# Design review: a minibinder for a Desulfobulbales redox protein

The target, a probable redox protein of the C_GCAxxG_C_C family from Desulfobulbales: MNEHIDTEQAAQLAGEYFGNGYHCAEAVLRALLDTMGEDSQPIVPYATAFGGGFGETFMEACGVVSGSLIAIGHKYGRKQQGDSWKEAGLLGRAVVERFIKLHGTCNCGILRNRFGEEEQMDLCREVVIQGTKSLATILNEKVDEDRASVEQRQKKCSNCA

The starting binder, 63 residues long: QNYRYFYRAYFDYRRALALNGADTEELDELYERYLAEAKATGDFNRAFRKLSREGWRVFRRLV

Predicted complex (target, then binder):
């Protein structure tokens, strides 16, 4: 049963996890799953290699984006070979586009250079907090869309009687 | 090498402005200025830091 994620709790937990044993991708993913009441332990390791702009190269995507895409895959990934991937793909697009619209880039290196060494951890934590809130919001909107579709289908069936 | 980061910062901010429906002309001019400075001094690391920060300021003002 899909319920709304507590967006403020998820964001707060992600900020707490970041830098306390978890990097950005791990923090986002764990915070989201914990807030949903899911067992995050078997899932969070999938995020580890994405840290530091993919494997600490600091040249590719921010871990907030990576961790968000893993969370989307966990909840909405296609179940069988050949199934449409559009559902998960559209959610991933929403995450990436909102991140770009807000921060100007998904690139870890550009963000870190913009922040500077002295403020990097604090400003990255803010990106983690905001990105987790954005992810939770996107997923809550998806829940609302699914509920609306079910209600329309039920109205159609009722009228067919 | 920070040379790649310099070009990446320009393209990323330009895409972000376009996605927000914002004008890209000010960013384009900023990029050309910093590119000319980098070529003259050989210092692409400085150009990257400047564009990362100043490109963000352009972005925030327009978005």
């Amino acid at each position: 049963m899909n319920e709304h994620i507590d967006t403020e709790q998820a964001a707060q937990l992600a900020g707490e996890y970041f830098g306390n044993g978890y990097h950005c991708a791990e923090a986002v993913l764990r915070a989201l799953l914990d807030t949903m009441g899911e067992d995050s332990q078997p899932i969070v390791p999938y995020a580890t290699a994405f840290g530091g702009g993919f494997g600490e190269t600091f040249m590719e995507a921010c871990g907030v984006v990576s961790g968000s895409l893993i969370a989307i895959g966990h909840k909405y990934g296609r179940k069988q070979q050949g199934d449409s991937w559009k559902e998960a793909g559209l959610l991933g697009r929403a995450v990436v586009e909102r991140f770009i619209k807000l921060h100007g880039t998904c690139n870890c290196g550009i963000l870190r250079n913009r922040f500077g060494e002295e403020e990097q951890m604090d400003l990255c934590r803010e990106v983690v907090i905001q990105g987790t809130k954005s992810l939770a919001t996107i997923l809550n909107e998806k829940v609302d869309e699914d509920r609306a579709s079910v209600e329309q289908r039920q109205k159609k069936c009722s009228n067919c009687a | 090498q920070n040379y790649r980061y310099f070009y990446r910062a320009y393209f990323d901010y330009r895409r972000a402005l376009a996605l927000n429906g914002a004008d890209t002309e000010e960013l384009d001019e900023l990029y050309e200025r910093y590119l000319a400075e980098a070529k003259a001094t050989g210092d692409f690391n400085r150009a990257f830091r400047k564009l990362s920060r100043e490109g963000w300021r352009v972005f925030r003002r327009l978005v």

The site centers on two helical stretches of the target, I100 to H103 and G109 to R114, and the loop between them, which holds G104, T105 and N107. Target F58 and M59 lie in another loop at its edge. The binder meets this surface with helices 1 and 3. Any residue numbered above 63 is the target's, and every swap is in the binder.

The structures are computed models, so every effect on binding is a prediction rather than a measurement. Each round modifies the best design so far, called the reference, and is compared with it.

## 1. R53→S

R53, on helix 3, only grazes target N113 and R114. The predicted change in binding with serine here is essentially none, so the starting design remains the reference.

S53 makes no lasting contact with the target. Binder Y5 picks up G109, while D12 loses I110, and R49 and S52 slip off N113. The long arginine seems to contribute little.

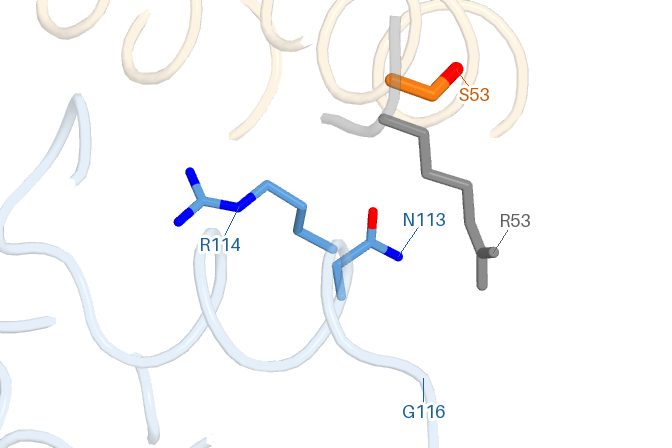
R53→S near target N113, R114 and G116, with the old side chain gray, the new one orange and the target's residues blue. In every panel, a dashed line is a polar contact in that particular model; the description keeps to bonds found in a majority of the models.

## 2. R49→N

R49, also on helix 3, rests against target N113. The asparagine variant is flagged as probably tighter in the model, and it becomes the reference.

N49 hydrogen-bonds to N113. Amides can both donate and accept hydrogen bonds, and a short side chain has less freedom to lose than arginine, which may explain the gain. The shifts at binder Y5, D12 and S52 repeat those of round 1, so they are less likely to be the cause.

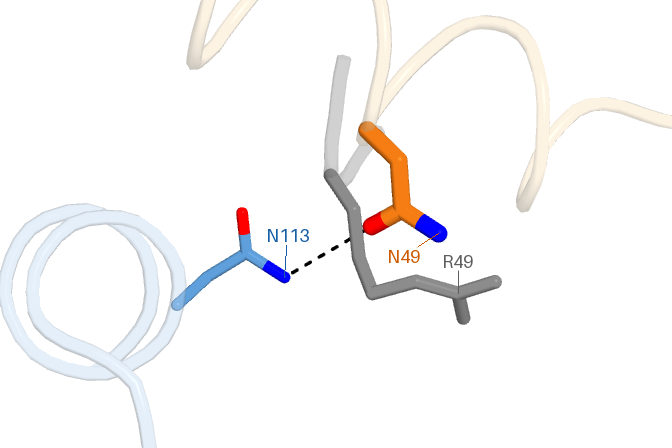
R49→N beside target N113.

## 3. R53→Q

In the new reference, R53 hydrogen-bonds to the backbone of target N113. The glutamine variant is predicted to bind on par with the reference, and R53 stays.

Q53 merely brushes N113. The lost bond is apparently worth little, as is common for exposed hydrogen bonds that water can replace.

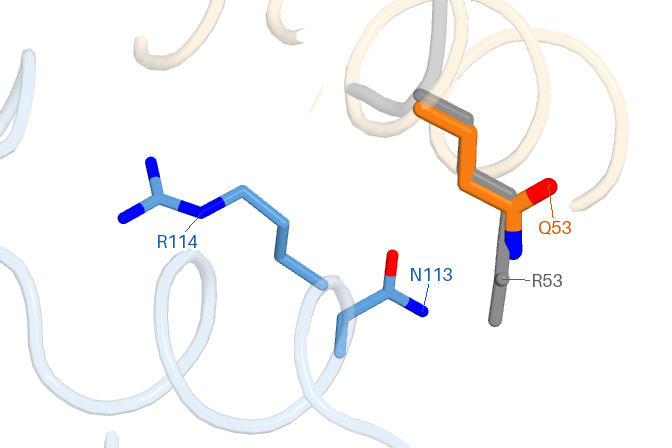
R53→Q near target N113 and R114.

## 4. W56→Y

W56, on helix 3, lies against target H103 and R114. Tyrosine in its place is expected to lower affinity, and the swap is dropped.

Y56 keeps R114 but loses H103, which binder F59 now touches instead. Tryptophan's fused rings probably span the histidine and arginine in a way that a single ring cannot.

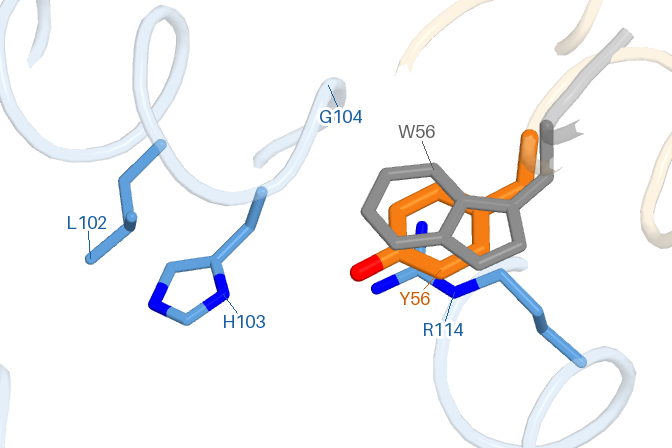
W56→Y with target L102, H103, G104 and R114.

## 5. A9→T

A9, on helix 1, sits against target I110. With threonine here, the predicted change in binding is an increase, and T9 joins N49 in the reference.

The contacts do not explain this, since T9 only skims I110 in this model. A branched side chain could offer more surface to the isoleucine, but that is conjecture.

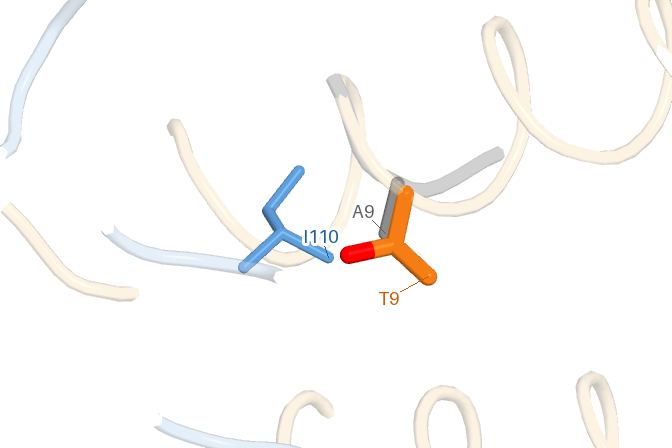
A9→T beside target I110.

## 6. Y5→F, Y34→I and F48→Y

Y5, on helix 1, hydrogen-bonds to the backbone of target F58 and touches G109. Y34, on helix 2, has no stable target contact, and F48, on helix 3, leans on I110 and N113. The combination is flagged as probably tighter in the model, and all three swaps are carried forward.

F5 now packs against I110, as does T9. Y48 leaves I110, keeps N113 and hydrogen-bonds to the backbone of G109, while I34 stays off the interface. Plausibly the rings have found better roles, one covering a hydrophobic side chain and the other reaching exposed backbone, but no swap can be credited individually.

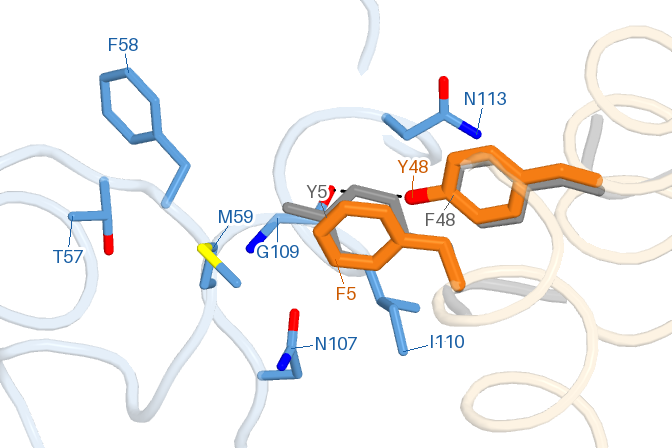
Y5→F and F48→Y among target T57, F58, M59, N107, G109, I110 and N113.

## 7. Y3→R, Y13→F and W56→Y

Y3 makes no consistent target contact. Y13, on helix 1, covers target G104 and hydrogen-bonds to R114, while W56 spans H103 and R114. This variant is predicted to bind far more weakly than the reference and is set aside.

R3 finds no partner, F13 keeps only G104, and Y56 keeps only R114. Binder F59 gains H103, and T9 loses I110. The drop exceeds that of W56→Y in round 4, perhaps because both aromatic partners of R114 change at once.

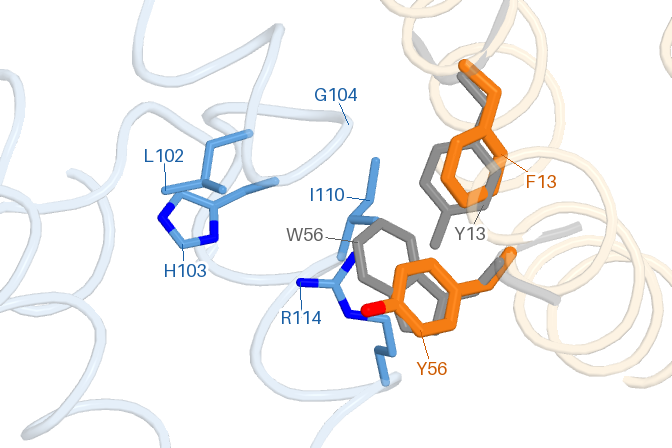
Y13→F and W56→Y with target L102, H103, G104, I110 and R114.

## 8. W56→Y

This round tries the swap alone on the current reference, where W56 still contacts target H103 and R114. It is again expected to lower affinity, so the tryptophan stays.

As before, Y56 holds only R114 and binder F59 takes up H103. The same result in two backgrounds suggests that F59 cannot make up for the smaller ring.

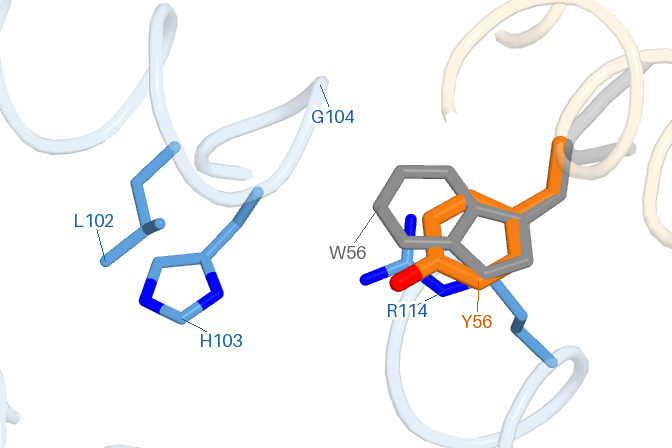
W56→Y near target L102, H103, G104 and R114.

## 9. D12→N, Y13→V and S52→D

D12, on helix 1, sits against target T105 and hydrogen-bonds to it. Y13 engages G104 and R114, and S52, on helix 3, lies at the fringe of I110, N113 and R114. The predicted change in binding is a large decrease, and the reference stands.

The variant cannot be placed reliably on the target, so its contacts are unknown. Removing the charge at 12, shrinking the ring at 13 to valine and adding a charge near I110 could each contribute.

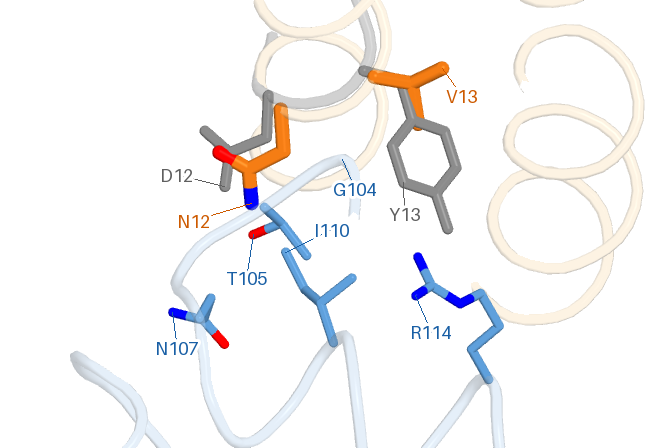
D12→N and Y13→V, with the variant laid onto the earlier design's pose, near target G104, T105, N107, I110 and R114.

## 10. Y13→F

This swap removes only the hydroxyl of Y13, the residue that covers target G104 and hydrogen-bonds to R114. It is flagged as probably looser in the model and is not kept.

F13 touches both G104 and R114, but the hydrogen bond is gone, and binder T9 loses I110. With the ring still in place, the hydroxyl's bond to the arginine is the likeliest missing piece.

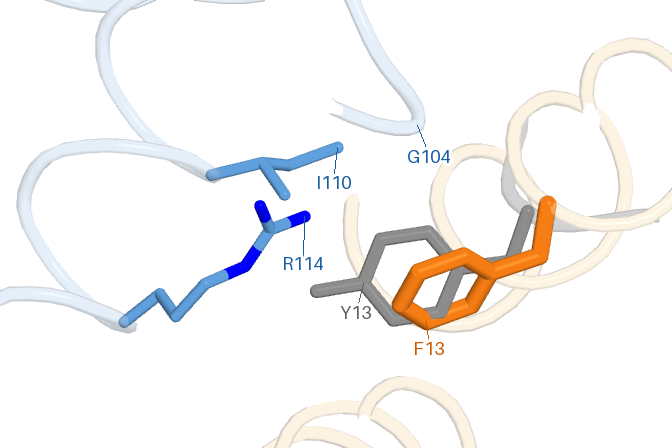
Y13→F with target G104, I110 and R114.

## 11. A18→R

A18 is on helix 1 but does not engage the target. The arginine variant is predicted to bind about as well as the reference, which is unchanged.

R18 makes no lasting contact either. Both residues suit a helix, and the added charge presumably faces solvent.

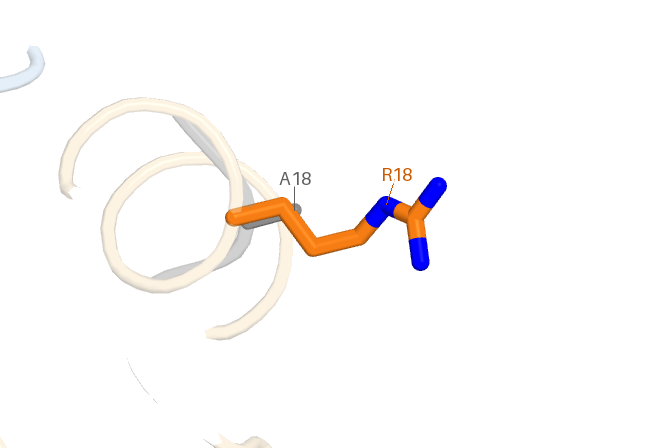
A18→R, with no target residue close enough to be drawn.

## 12. T9→A

T9 now packs against target I110, and this swap restores the starting alanine. It is expected to lower affinity, so T9 stays.

A9 still touches I110, so the contacts alone show no reason. The result agrees with round 5, however, and threonine may simply fill the space beside the isoleucine better.

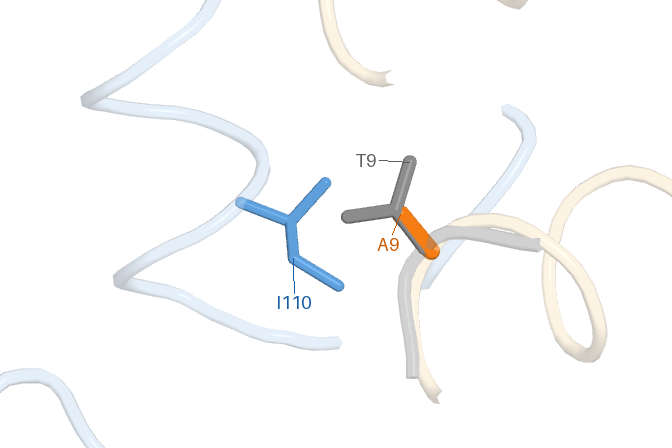
T9→A beside target I110.

## 13. Y13→F, E32→R and W56→Y

Y13 contacts target G104 and R114, W56 contacts H103 and R114, and E32, on helix 2, is off the interface. The predicted change in binding is a steep decrease, and none of the swaps is kept.

R32 does not engage the target. The rest mirrors round 7: F13 loses R114, Y56 cedes H103 to binder F59, and T9 leaves I110. Each aromatic swap is unfavorable alone, and the pair gives a large drop with either third swap, so their costs probably compound.

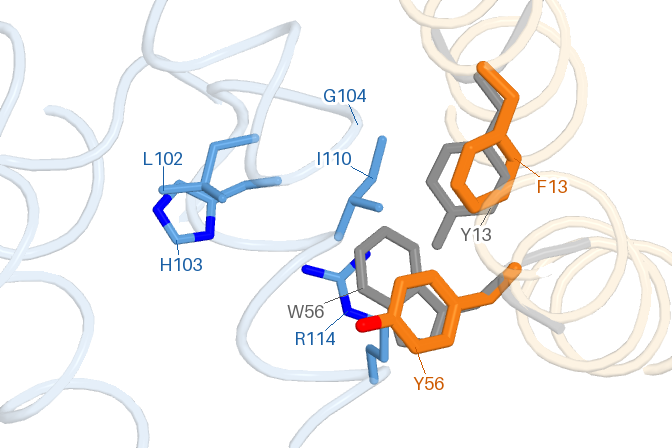
Y13→F and W56→Y among target L102, H103, G104, I110 and R114.

## 14. D12→Y, R15→N and S52→T

D12 hydrogen-bonds to target T105, R15 on helix 1 just reaches I100, and S52 lightly touches I110, N113 and R114. The combination is flagged as probably much looser in the model and is discarded.

Y12 spreads over T105, N107 and I110 without the hydrogen bond, and N15 leaves the target. T52 bonds to N113 and packs against it and R114. Binder R8 moves from N107 and I110 to bond with the backbone of target M59. The bulky tyrosine may displace R8 as well as forfeiting the T105 bond, though the swaps cannot be separated. New contacts evidently do not guarantee a better prediction.

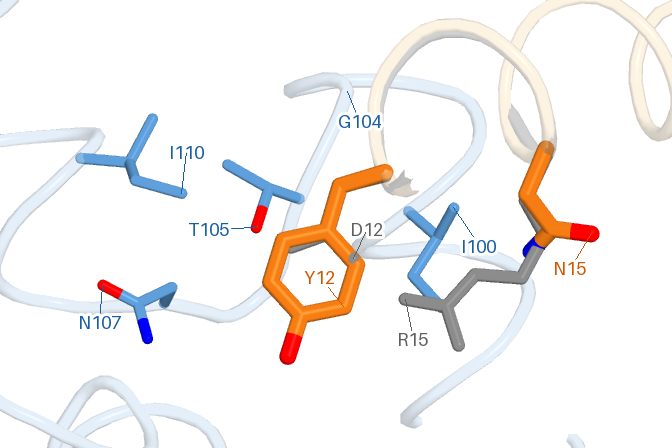
D12→Y and R15→N with target I100, G104, T105, N107 and I110.

## 15. L19→D, Y48→F and F59→W

L19, on helix 1, lies on target I100 and K101. Y48 bonds to the G109 backbone and touches N113, and binder F59, on helix 3, covers G104. This variant is predicted to bind far more weakly, and the reference holds.

D19 loses contact, binder A16 comes off I100, and N20 loses its bond to the K101 backbone. F48 trades the G109 bond for packing on I110, while W59 reaches K101 as well as G104. Binder F5 gains G109 and Y13 gains I110. A short, charged aspartate is a poor substitute for leucine against I100, making it a likely but unproven culprit.

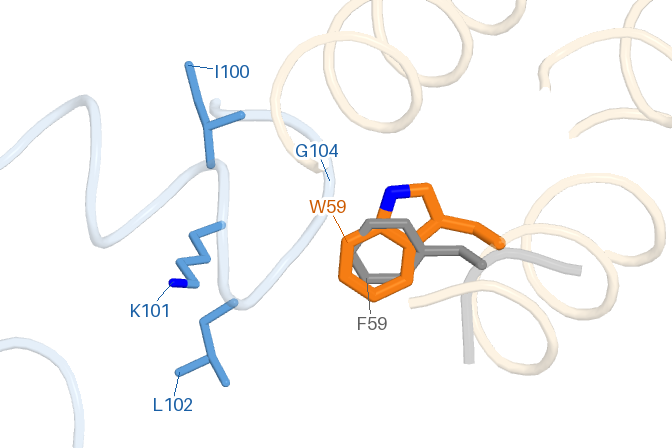
F59→W with target I100, K101, L102 and G104.

## 16. Y13→H

Y13 links target G104 and R114. Histidine here is expected to lower affinity and is not adopted.

H13 hydrogen-bonds to the G104 backbone, including through its own backbone, and packs on G104 and T105. It does not reach R114, and binder T9 loses I110. Histidine and phenylalanine both forfeit the bond to R114, which suggests that the position needs tyrosine's length and polar tip together.

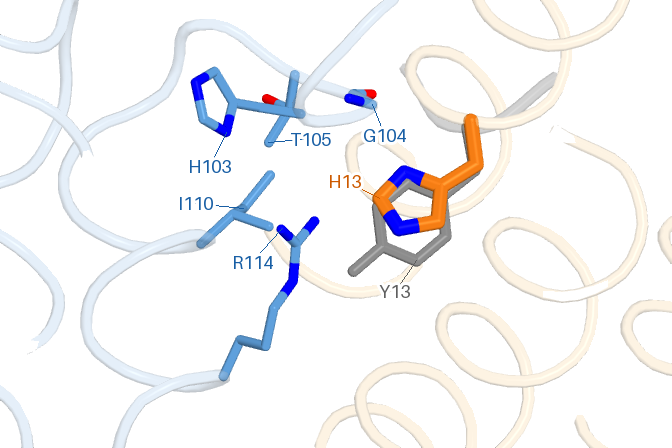
Y13→H with target H103, G104, T105, I110 and R114.

## 17. K39→R

K39, on helix 2, has no regular contact with the target. The predicted change in binding with arginine is negligible, and K39 stays.

R39 is likewise off the interface. The swap preserves the charge, and presumably the target has little to sense.

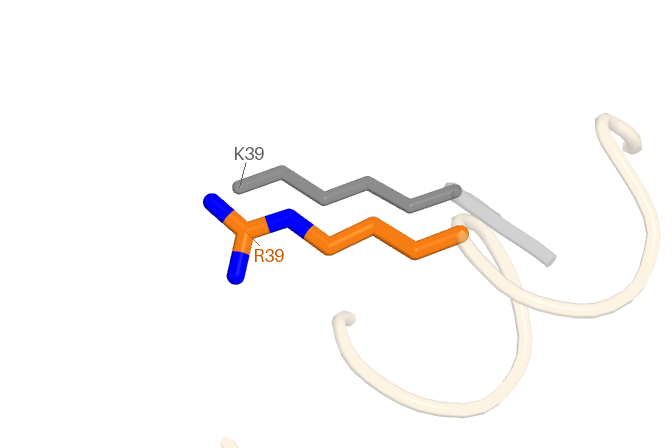
K39→R, with no target residue near enough to be shown.

## 18. L19→R

L19, which packs against target I100 and K101, is swapped alone this time. The arginine variant is flagged as probably much looser in the model and is rejected.

R19 forms a salt bridge with target E97 but abandons I100 and K101. An exposed ion pair likely cannot repay the lost hydrophobic packing on the isoleucine and the lysine's carbon chain. This also fits the aspartate result in round 15.

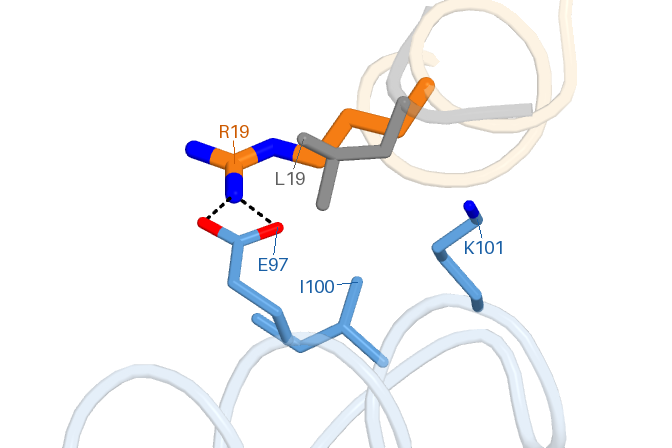
L19→R with target E97, I100 and K101.

## 19. R8→A

R8, on helix 1, lies along target N107 and I110. The alanine variant is predicted to bind on par with the reference, so R8 is retained.

A8 only grazes I110, and binder T9 loses that contact too. R8's packing thus appears dispensable, and its displacement is unlikely to explain round 14 alone. The same caution applies to T9's loss of I110 in earlier rounds.

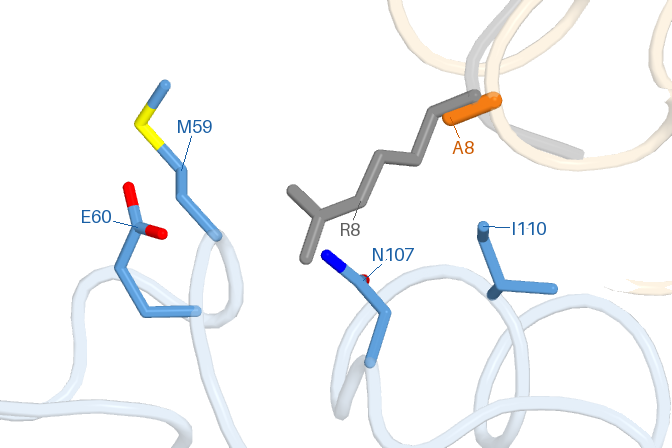
R8→A with target M59, E60, N107 and I110.

## The resulting design

The best design is the reference from round 6, carrying Y5→F, A9→T, Y34→I, F48→Y and R49→N: QNYRFFYRTYFDYRRALALNGADTEELDELYERILAEAKATGDFNRAYNKLSREGWRVFRRLV

It is predicted to bind far better than the starting design, and its interface is modeled with confidence.

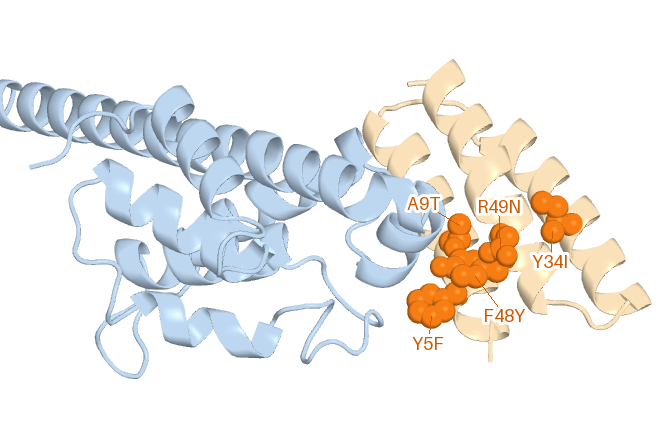
The whole final complex, with the target pale blue, the binder pale orange and the side chains that differ from the start as orange spheres.

## What this target wants

The predictions favor two aromatic binder residues around target R114: tyrosine at 13, to cover G104 and hydrogen-bond to the arginine, and tryptophan at 56, to span R114 and H103. They also favor leucine at 19 against I100 and K101, threonine over alanine at 9 beside I110, and asparagine over arginine at 49 for a hydrogen bond to N113.

F5 on I110 and Y48 at the G109 backbone are supported only as a package with I34. D12 at T105 looks worth keeping, though it is never changed alone. Binder A16, N20 and F59 complete the cover over I100, K101 and G104, without individual tests. Positions 8, 18, 39 and 53 tolerate the swaps tried.

The predictions argue against charge at 19, a smaller ring at 56 and loss of the tyrosine at 13, and especially against changing 13 and 56 together.